Q: The target is bacterial large ribosomal subunit protein uL24: MRLKKGDKVFVITGKERGKSGTIVRVLPRENLVILEGMNLVKRHRRPGARNRKGQIVERAMPVHASNVQVLDPKSGKPTRIKIVRGKDGARERVAVRSGQALK

The starting binder is a nanobody: QVQLQESGGGLVQPGGSLRLSCAASGFDFRYFFMYWVRQAPEKGLEWVSTISWDGDSRYYKDSVKGRFTVSRDNAKNTLYLQMNSLKPEDAAQYYCAKLYVPGDPDDDRNLSRGQGTQVTVSS

The predicted pose of the binder on its target:
């Protein structure tokens, strides 16, 4: 999987299309990524006599890796990723749009 | 319906400043990267600036870096572009935009944008 924790991504299809989020977890076997910041859902963790206010909890949402694109580090535009080999032989992810490395 | 309404354009002398605003409605502004693009007469759309959904990442075309500042106020559903040290080559119709399909914001087919606001720079 070319996507990593910490990548900012654009959702390219589905009901969350057009939204952006940060990858907080990658599930390579399922080809899924877990995004944070996609939806805010009010969630009462526990109704109690002392806690009257609703708790808003940011939900992490699983999204198939084919449904997102990473954002180019130079322009913030959606981009494909290519893998190149650096001078030390290590694999590097490069944004196709700008040619800049993704960290 | 997505609606974007730009304002704040006008006539300014070289070296002057303008602040553009864009009021957004019809979508949950908080979740979207926003873009400024511009179009001079007889030219195509040109990407100017990008801002992340939370405002933490801001991106600029090289020719405007240091002169333009993009910002947003998610509580007011408003996008801004502060333009300082304006040059004649900055004269254009300016649009705020969101992508509705993946692609280049230089391509009008990928954008939802407003009607624009005119920036004119002349001595």
């Amino acid at each position: 999987m070319r996507l990593k924790k910490g990548d900012k991504v654009f959702v390219i299809t589905g009901k969350e299309r057009g939204k952006s989020g940060t990858i907080v977890r990658v599930l390579p076997r399922e080809n899924l990524v877990i995004l944070e910041g996609m939806n805010l859902v009010k969630r009462h963790r526990r109704p109690g006599a002392r806690n009257r206010k609703g708790q808003i909890v940011e939900r992490a949402m699983p999204v198939h890796a084919s449904n997102v694109q990473v954002l180019d580090p130079k322009s913030g535009k959606p981009t494909r990723i290519k893998i190149v080999r650096g001078k030390d032989g290590a694999r590097e992810r490069v944004a196709v749009r700008s040619g800049q490395a993704l960290k | 319906q997505v609606q974007l309404q730009e304002s704040g354009g006008g006539l300014v002398q070289p070296g002057g400043s303008l602040r553009l605003s864009c009021a957004a409605s019809g979508f949950d502004f908080r979740y979207f990267f926003m873009y400024w693009v511009r179009q001079a007469p007889e030219k195509g759309l040109e990407w100017v600036s990008t801002i992340s959904w939370d405002g933490d990442s801001r991106y600029y075309k090289d020719s405007v870096k240091g002169r333009f500042t993009v910002s947003r106020d998610n509580a007011k559903n408003t996008l801004y572009l502060q333009m300082n040290s304006l040059k004649p080559e900055d004269a254009a119709q300016y649009y705020c935009a969101k992508l509705y399909v993946p692609g280049d914001p230089d391509d009008d087919r990928n954008l939802s944008r407003g009607q624009g606001t005119q920036v004119t720079v002349s001595s």

Where do they meet?

A: With both chains numbered sequentially, the nanobody covers target strands bearing Lys8, Phe10, Lys19, Ser20 and Leu71, and the target loop from Pro73 to Pro78. All the structures and outcomes here are computed predictions about that interface, not measurements.

Q: What does F33E/Y59A do in round one?

A: The modelled interface deteriorates sharply. In the binder, CDR1's Phe33 lies against target Ser20, Leu71 and Gly76, while CDR2's Tyr59 covers target Pro73 through Gly76. With both rings gone, no reliable pose emerges, and the start remains the running best.

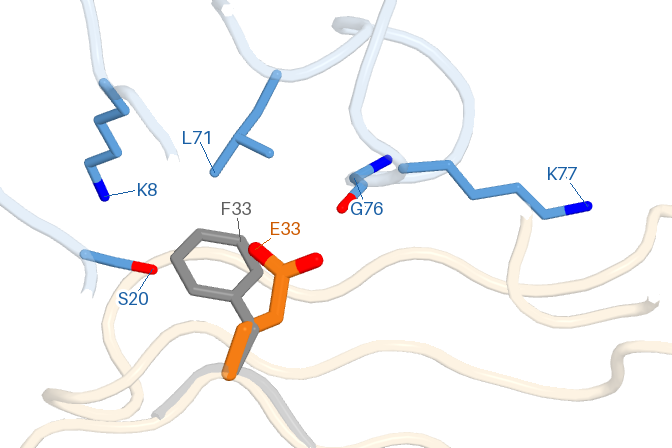
F33E overlaid on the earlier pose near target Ser20, Leu71 and Gly76, with the old side chain gray, the new orange and target residues blue. Throughout, dashed lines are the polar contacts of just the one model drawn; the discussion ignores those that don't recur across predictions.

Q: And F32H/D106Y, in CDR1 and CDR3?

A: Predicted affinity decreases greatly. Binder Phe32 rests on target Gly18 and Lys19, and binder Asp106 forms a salt bridge with target Lys77. The variant cannot be placed confidently, and either substitution could be responsible.

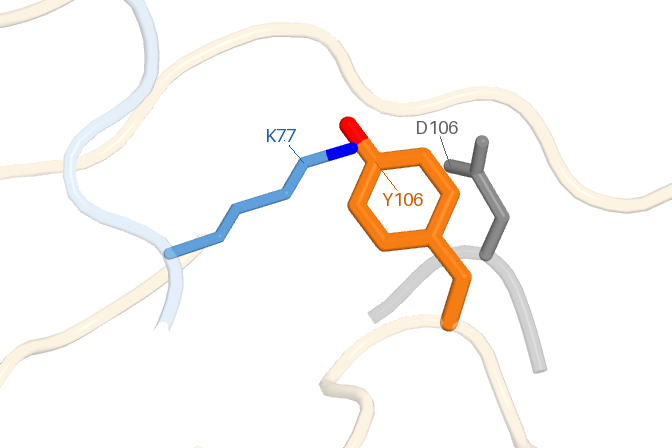
D106Y overlaid on the earlier pose beside target Lys77.

Q: What about Y35P/D106Q?

A: It is a far poorer predicted binder, with no dependable pose. It removes the charge facing target Lys77 and the hydrogen bond from CDR1's Tyr35 to the target's Gly76 backbone. Proline may also distort the nanobody's own backbone.

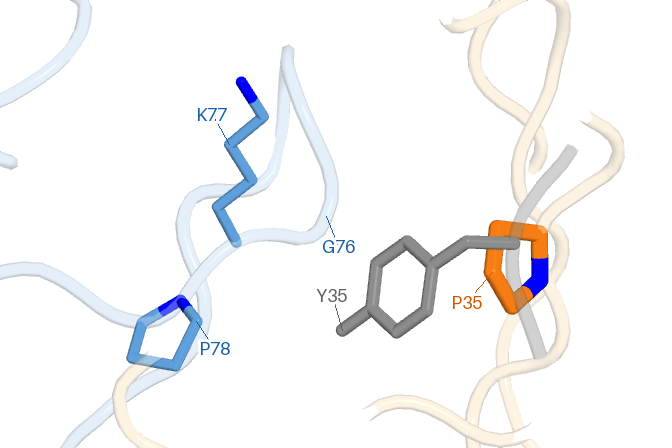
Y35P beside target Gly76, Lys77 and Pro78.

Q: How does F33I/S57D fare?

A: The modelled interface improves greatly, making this the running best. Binder Ile33 still meets target Ser20 and Leu71, though both position 33's contact and Tyr35's hydrogen bond with target Gly76 go. In CDR2, Asp57 replaces serine's hydrogen bond to target Lys8 with packing and a salt bridge. That charge pairing plausibly helps, but neither substitution is tested alone.

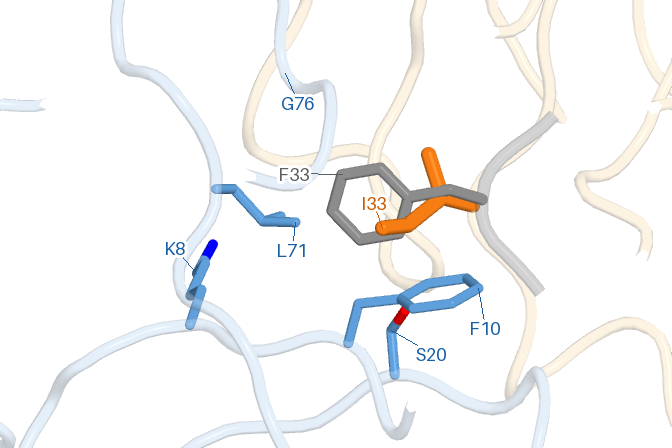
F33I near target Ser20, Leu71 and Gly76.

Q: On that background, what does L99F do?

A: It is predicted to impair binding severely. CDR3's Leu99 nestles against target Phe10 and Pro78, whereas phenylalanine yields no trustworthy pose. The ring is also hydrophobic, so size or shape may be the problem.

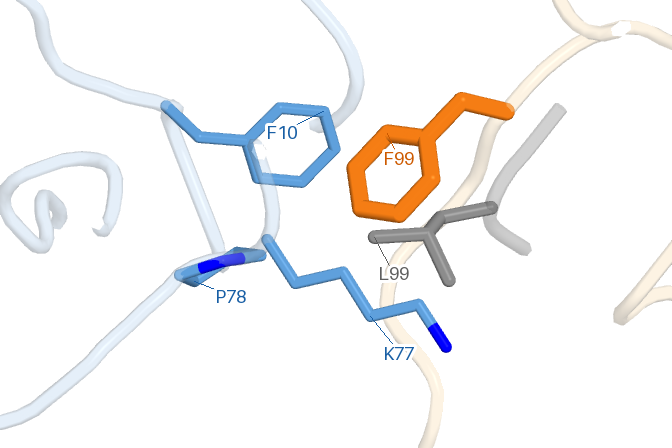
L99F near target Phe10 and Pro78.

Q: And Y31T/I33E, both in CDR1?

A: The predicted effect is strongly negative, and the placement is uncertain. Binder Tyr31 leans on target Lys19 and hydrogen-bonds to the backbones of target Ser20 and Gly37. Threonine offers less surface, while glutamate at 33 would again put a charge beside the target's hydrophobic Leu71.

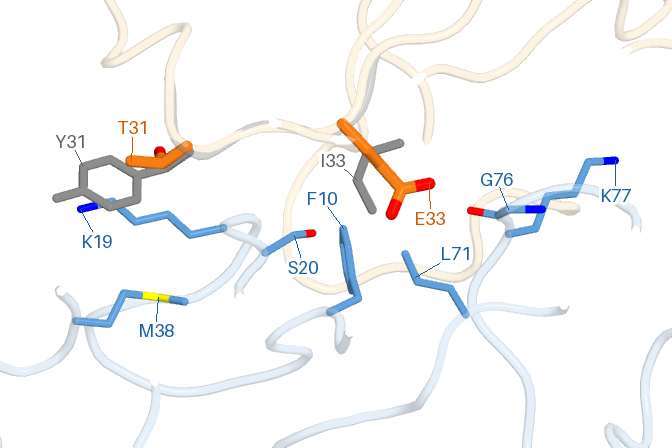
Y31T/I33E overlaid on the earlier pose near target Lys19, Ser20 and Leu71.

Q: What if the pair is Y31T/L99K?

A: Predicted affinity decreases steeply, with no clear pose. Besides losing binder Tyr31's ring, this swaps leucine for a charged residue beside target Phe10 and Pro78, probably a poor match for that nonpolar patch.

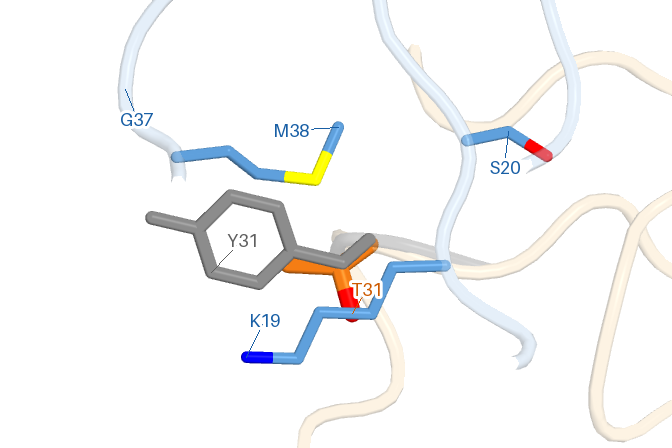
Y31T overlaid on the earlier pose near target Lys19, Ser20 and Gly37.

Q: What does F32D do alone?

A: The modelled interface deteriorates badly, leaving no convincing arrangement. A short, charged aspartate probably cannot replace the flat ring lying across target Gly18 and Lys19, despite the lysine's opposite charge.

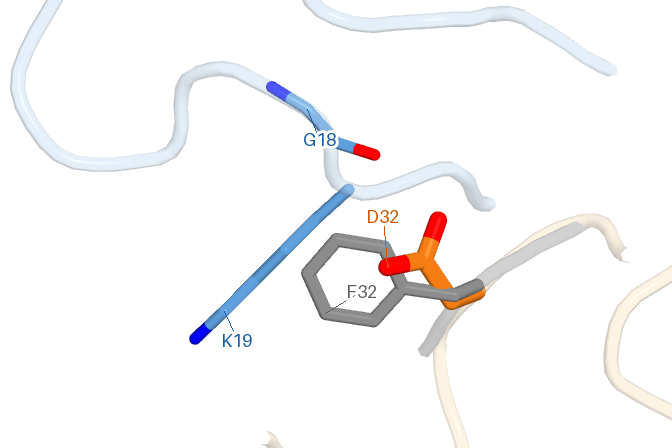
F32D overlaid on the earlier pose beside target Gly18 and Lys19.

Q: And Y59N?

A: This is a much poorer predicted binder. Binder Asn59 hydrogen-bonds to the backbones of target Pro73 and Lys74, but its packing shrinks to target Lys74 and Ser75, and the nanobody shifts. The new bonds apparently cannot make up for tyrosine's broad cover of the loop.

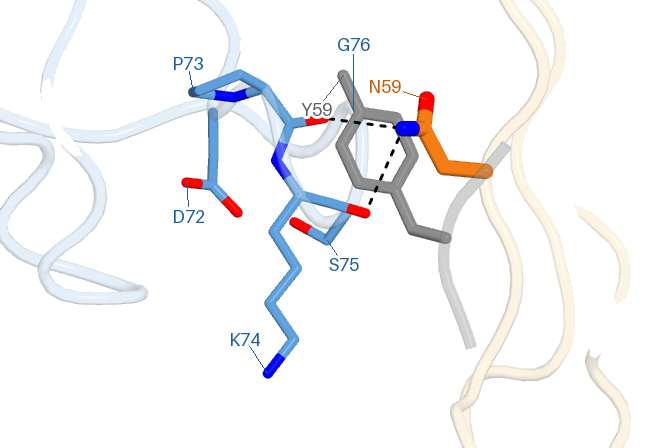
Y59N beside the target stretch from Asp72 to Gly76.

Q: How does the Y35N/D57K round go?

A: It is predicted to impair binding heavily, and the pose is unresolved. Binder Tyr35 only grazes the target loop at this stage, while binder Asp57 pairs with target Lys8. Setting lysine against lysine seems the likelier cause, though asparagine may contribute.

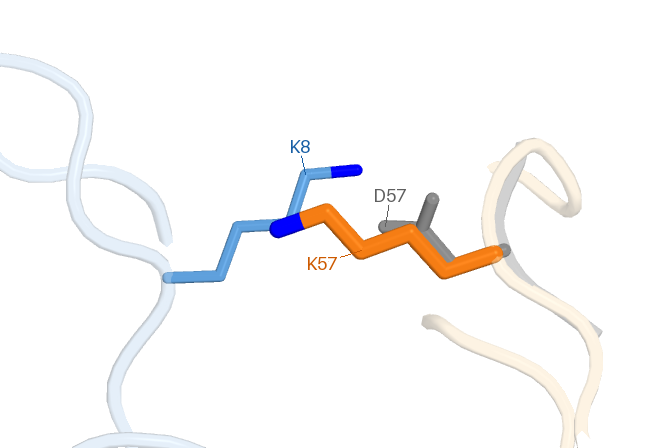
D57K overlaid on the earlier pose beside target Lys8.

Q: What about D56N/Y100D, in CDR2 and CDR3?

A: Predicted affinity increases, and this becomes the running best. Binder Asp56 brushes target Lys8, whereas Asn56 makes no consistent contact. Binder Tyr100 has no steady partner by now, and Asp100 just reaches target Arg17, perhaps offering some charge attraction. Elsewhere, binder Tyr35 regains its bond to target Gly76, and binder Asp106 loses its bridge to target Lys77. These mixed changes do not clearly explain the gain.

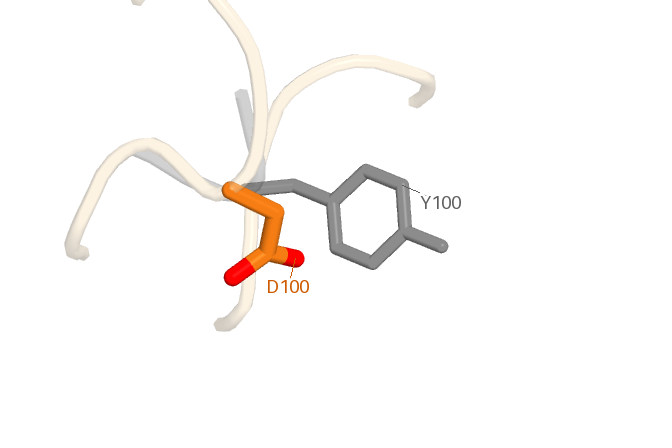
Y100D, with no target residue near enough to draw.

Q: What happens with Y59G?

A: The predicted effect is very negative, with no credible pose. Glycine removes the whole side chain covering target Pro73 through Gly76. Together with the asparagine result, this suggests that the ring matters.

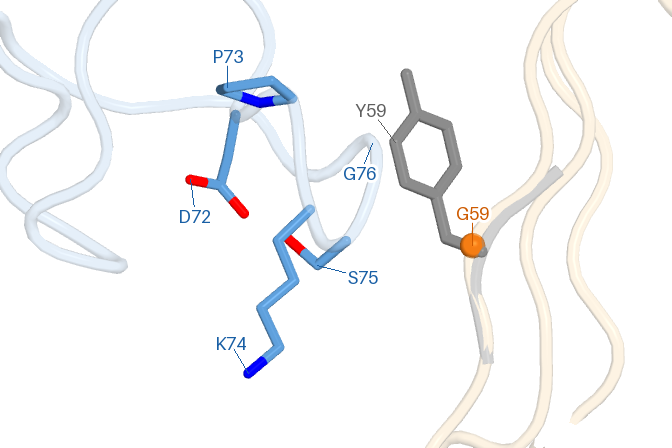
Y59G beside target Asp72 through Gly76.

Q: And Y31D/F32S?

A: Predicted affinity decreases drastically, and the nanobody has no well-defined position. Both CDR1 rings lie against target Lys19, with binder Phe32 also covering target Gly18. Small polar replacements presumably leave that surface uncovered.

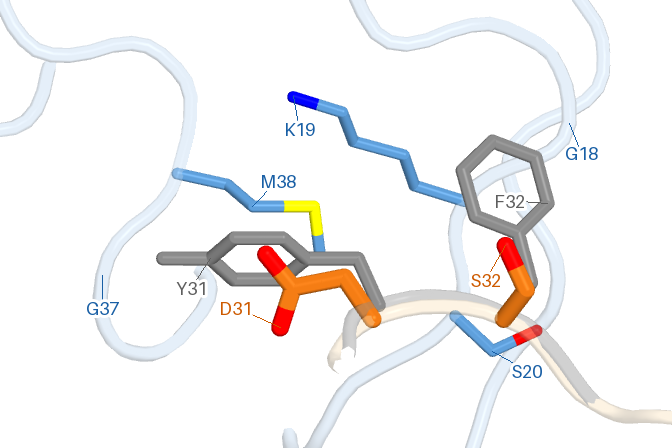
Y31D/F32S overlaid on the earlier pose near target Gly18, Lys19 and Ser20.

Q: What does Y35F do?

A: It is predicted to improve binding and is carried forward. Without the hydroxyl, binder Phe35 gives up the hydrogen bond to target Gly76 and only skims target Lys77. Binder Ile33 also loses touch with target Ser20. The contacts do not explain the improvement, but that hydrogen bond appears dispensable.

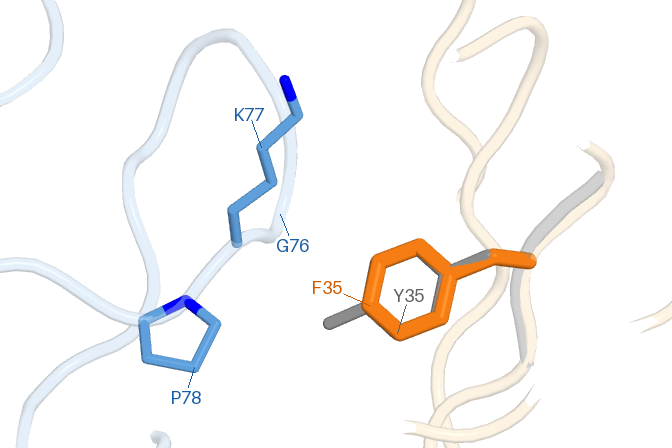
Y35F near target Gly76, Lys77 and Pro78.

Q: How about L99A/P105S, both in CDR3?

A: The modelled interface deteriorates greatly. Binder Ala99 still reaches target Phe10 but not Pro78, and Ser105 trades proline's packing against target Lys77 for a faint touch on target Arg97. The pose moves, separating binder Pro102 from target Phe10 and breaking the salt bridge from binder Asp104 to target Arg97. Either original residue may help seat CDR3.

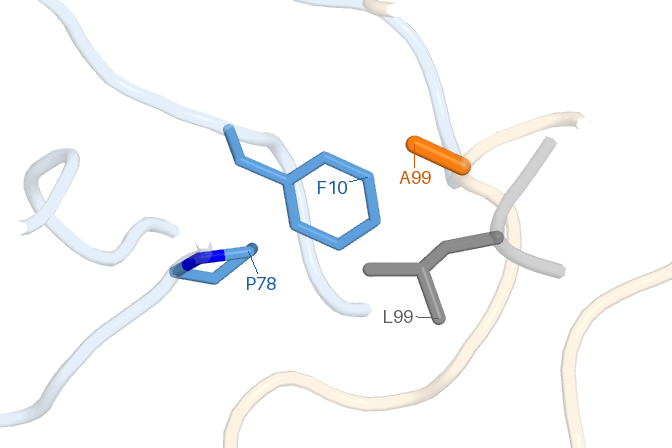
L99A beside target Phe10 and Pro78.

Q: And Y31E?

A: It is a poorer predicted binder. Binder Glu31 keeps the backbone bond to target Ser20 and the packing against target Lys19, even adding a salt bridge to that lysine. However, tyrosine's contact with target Met38 goes, as does a backbone hydrogen bond from binder Asp100 to target Arg17. The charge pair seems insufficient compensation.

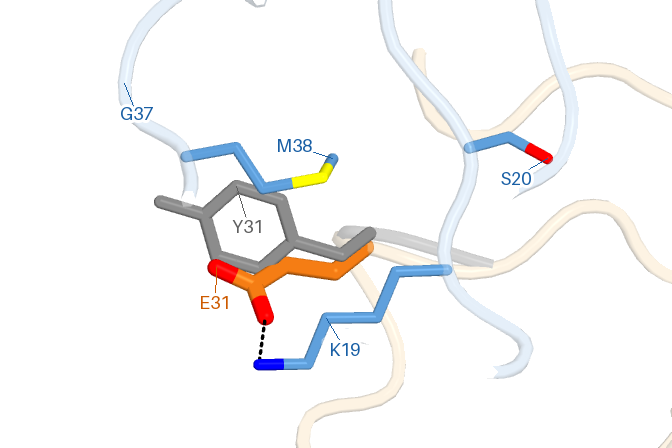
Y31E near target Lys19, Ser20 and Met38.

Q: Which design is best overall?

A: The one carrying F33I/Y35F/D56N/S57D/Y100D, a far better predicted binder than the start, with a confidently modelled interface: QVQLQESGGGLVQPGGSLRLSCAASGFDFRYFIMFWVRQAPEKGLEWVSTISWDGNDRYYKDSVKGRFTVSRDNAKNTLYLQMNSLKPEDAAQYYCAKLDVPGDPDDDRNLSRGQGTQVTVSS

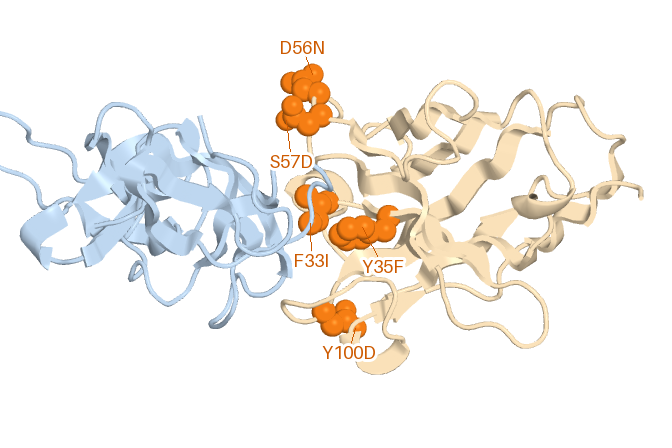
The final complex, with the target pale blue, the binder pale orange and side chains differing from the start as orange spheres.

Q: What does this target want from a binder?

A: The predictions favor aromatic rings at binder positions 31 and 32 around target Lys19, and tyrosine at 59 across the target's Pro73 to Gly76 loop. They favor leucine at binder position 99 against target Phe10 and Pro78, and phenylalanine over tyrosine at 35. Binder Ile33 on target Leu71 and binder Asp57 facing target Lys8 are favored as a pair, as are binder Asn56 and Asp100. The binder's Trp47, Thr50, Trp53, Pro102, Asp104 and Pro105 complete the interface, though none is varied alone.

The predictions argue against shrinking the rings at 31, 32 and 59 or putting phenylalanine at 99. Less directly, paired substitutions warn against glutamate at 33 and lysine at 57 or 99. Acidic residues appear to suit this lysine- and arginine-rich site, provided they do not displace a well-packed side chain.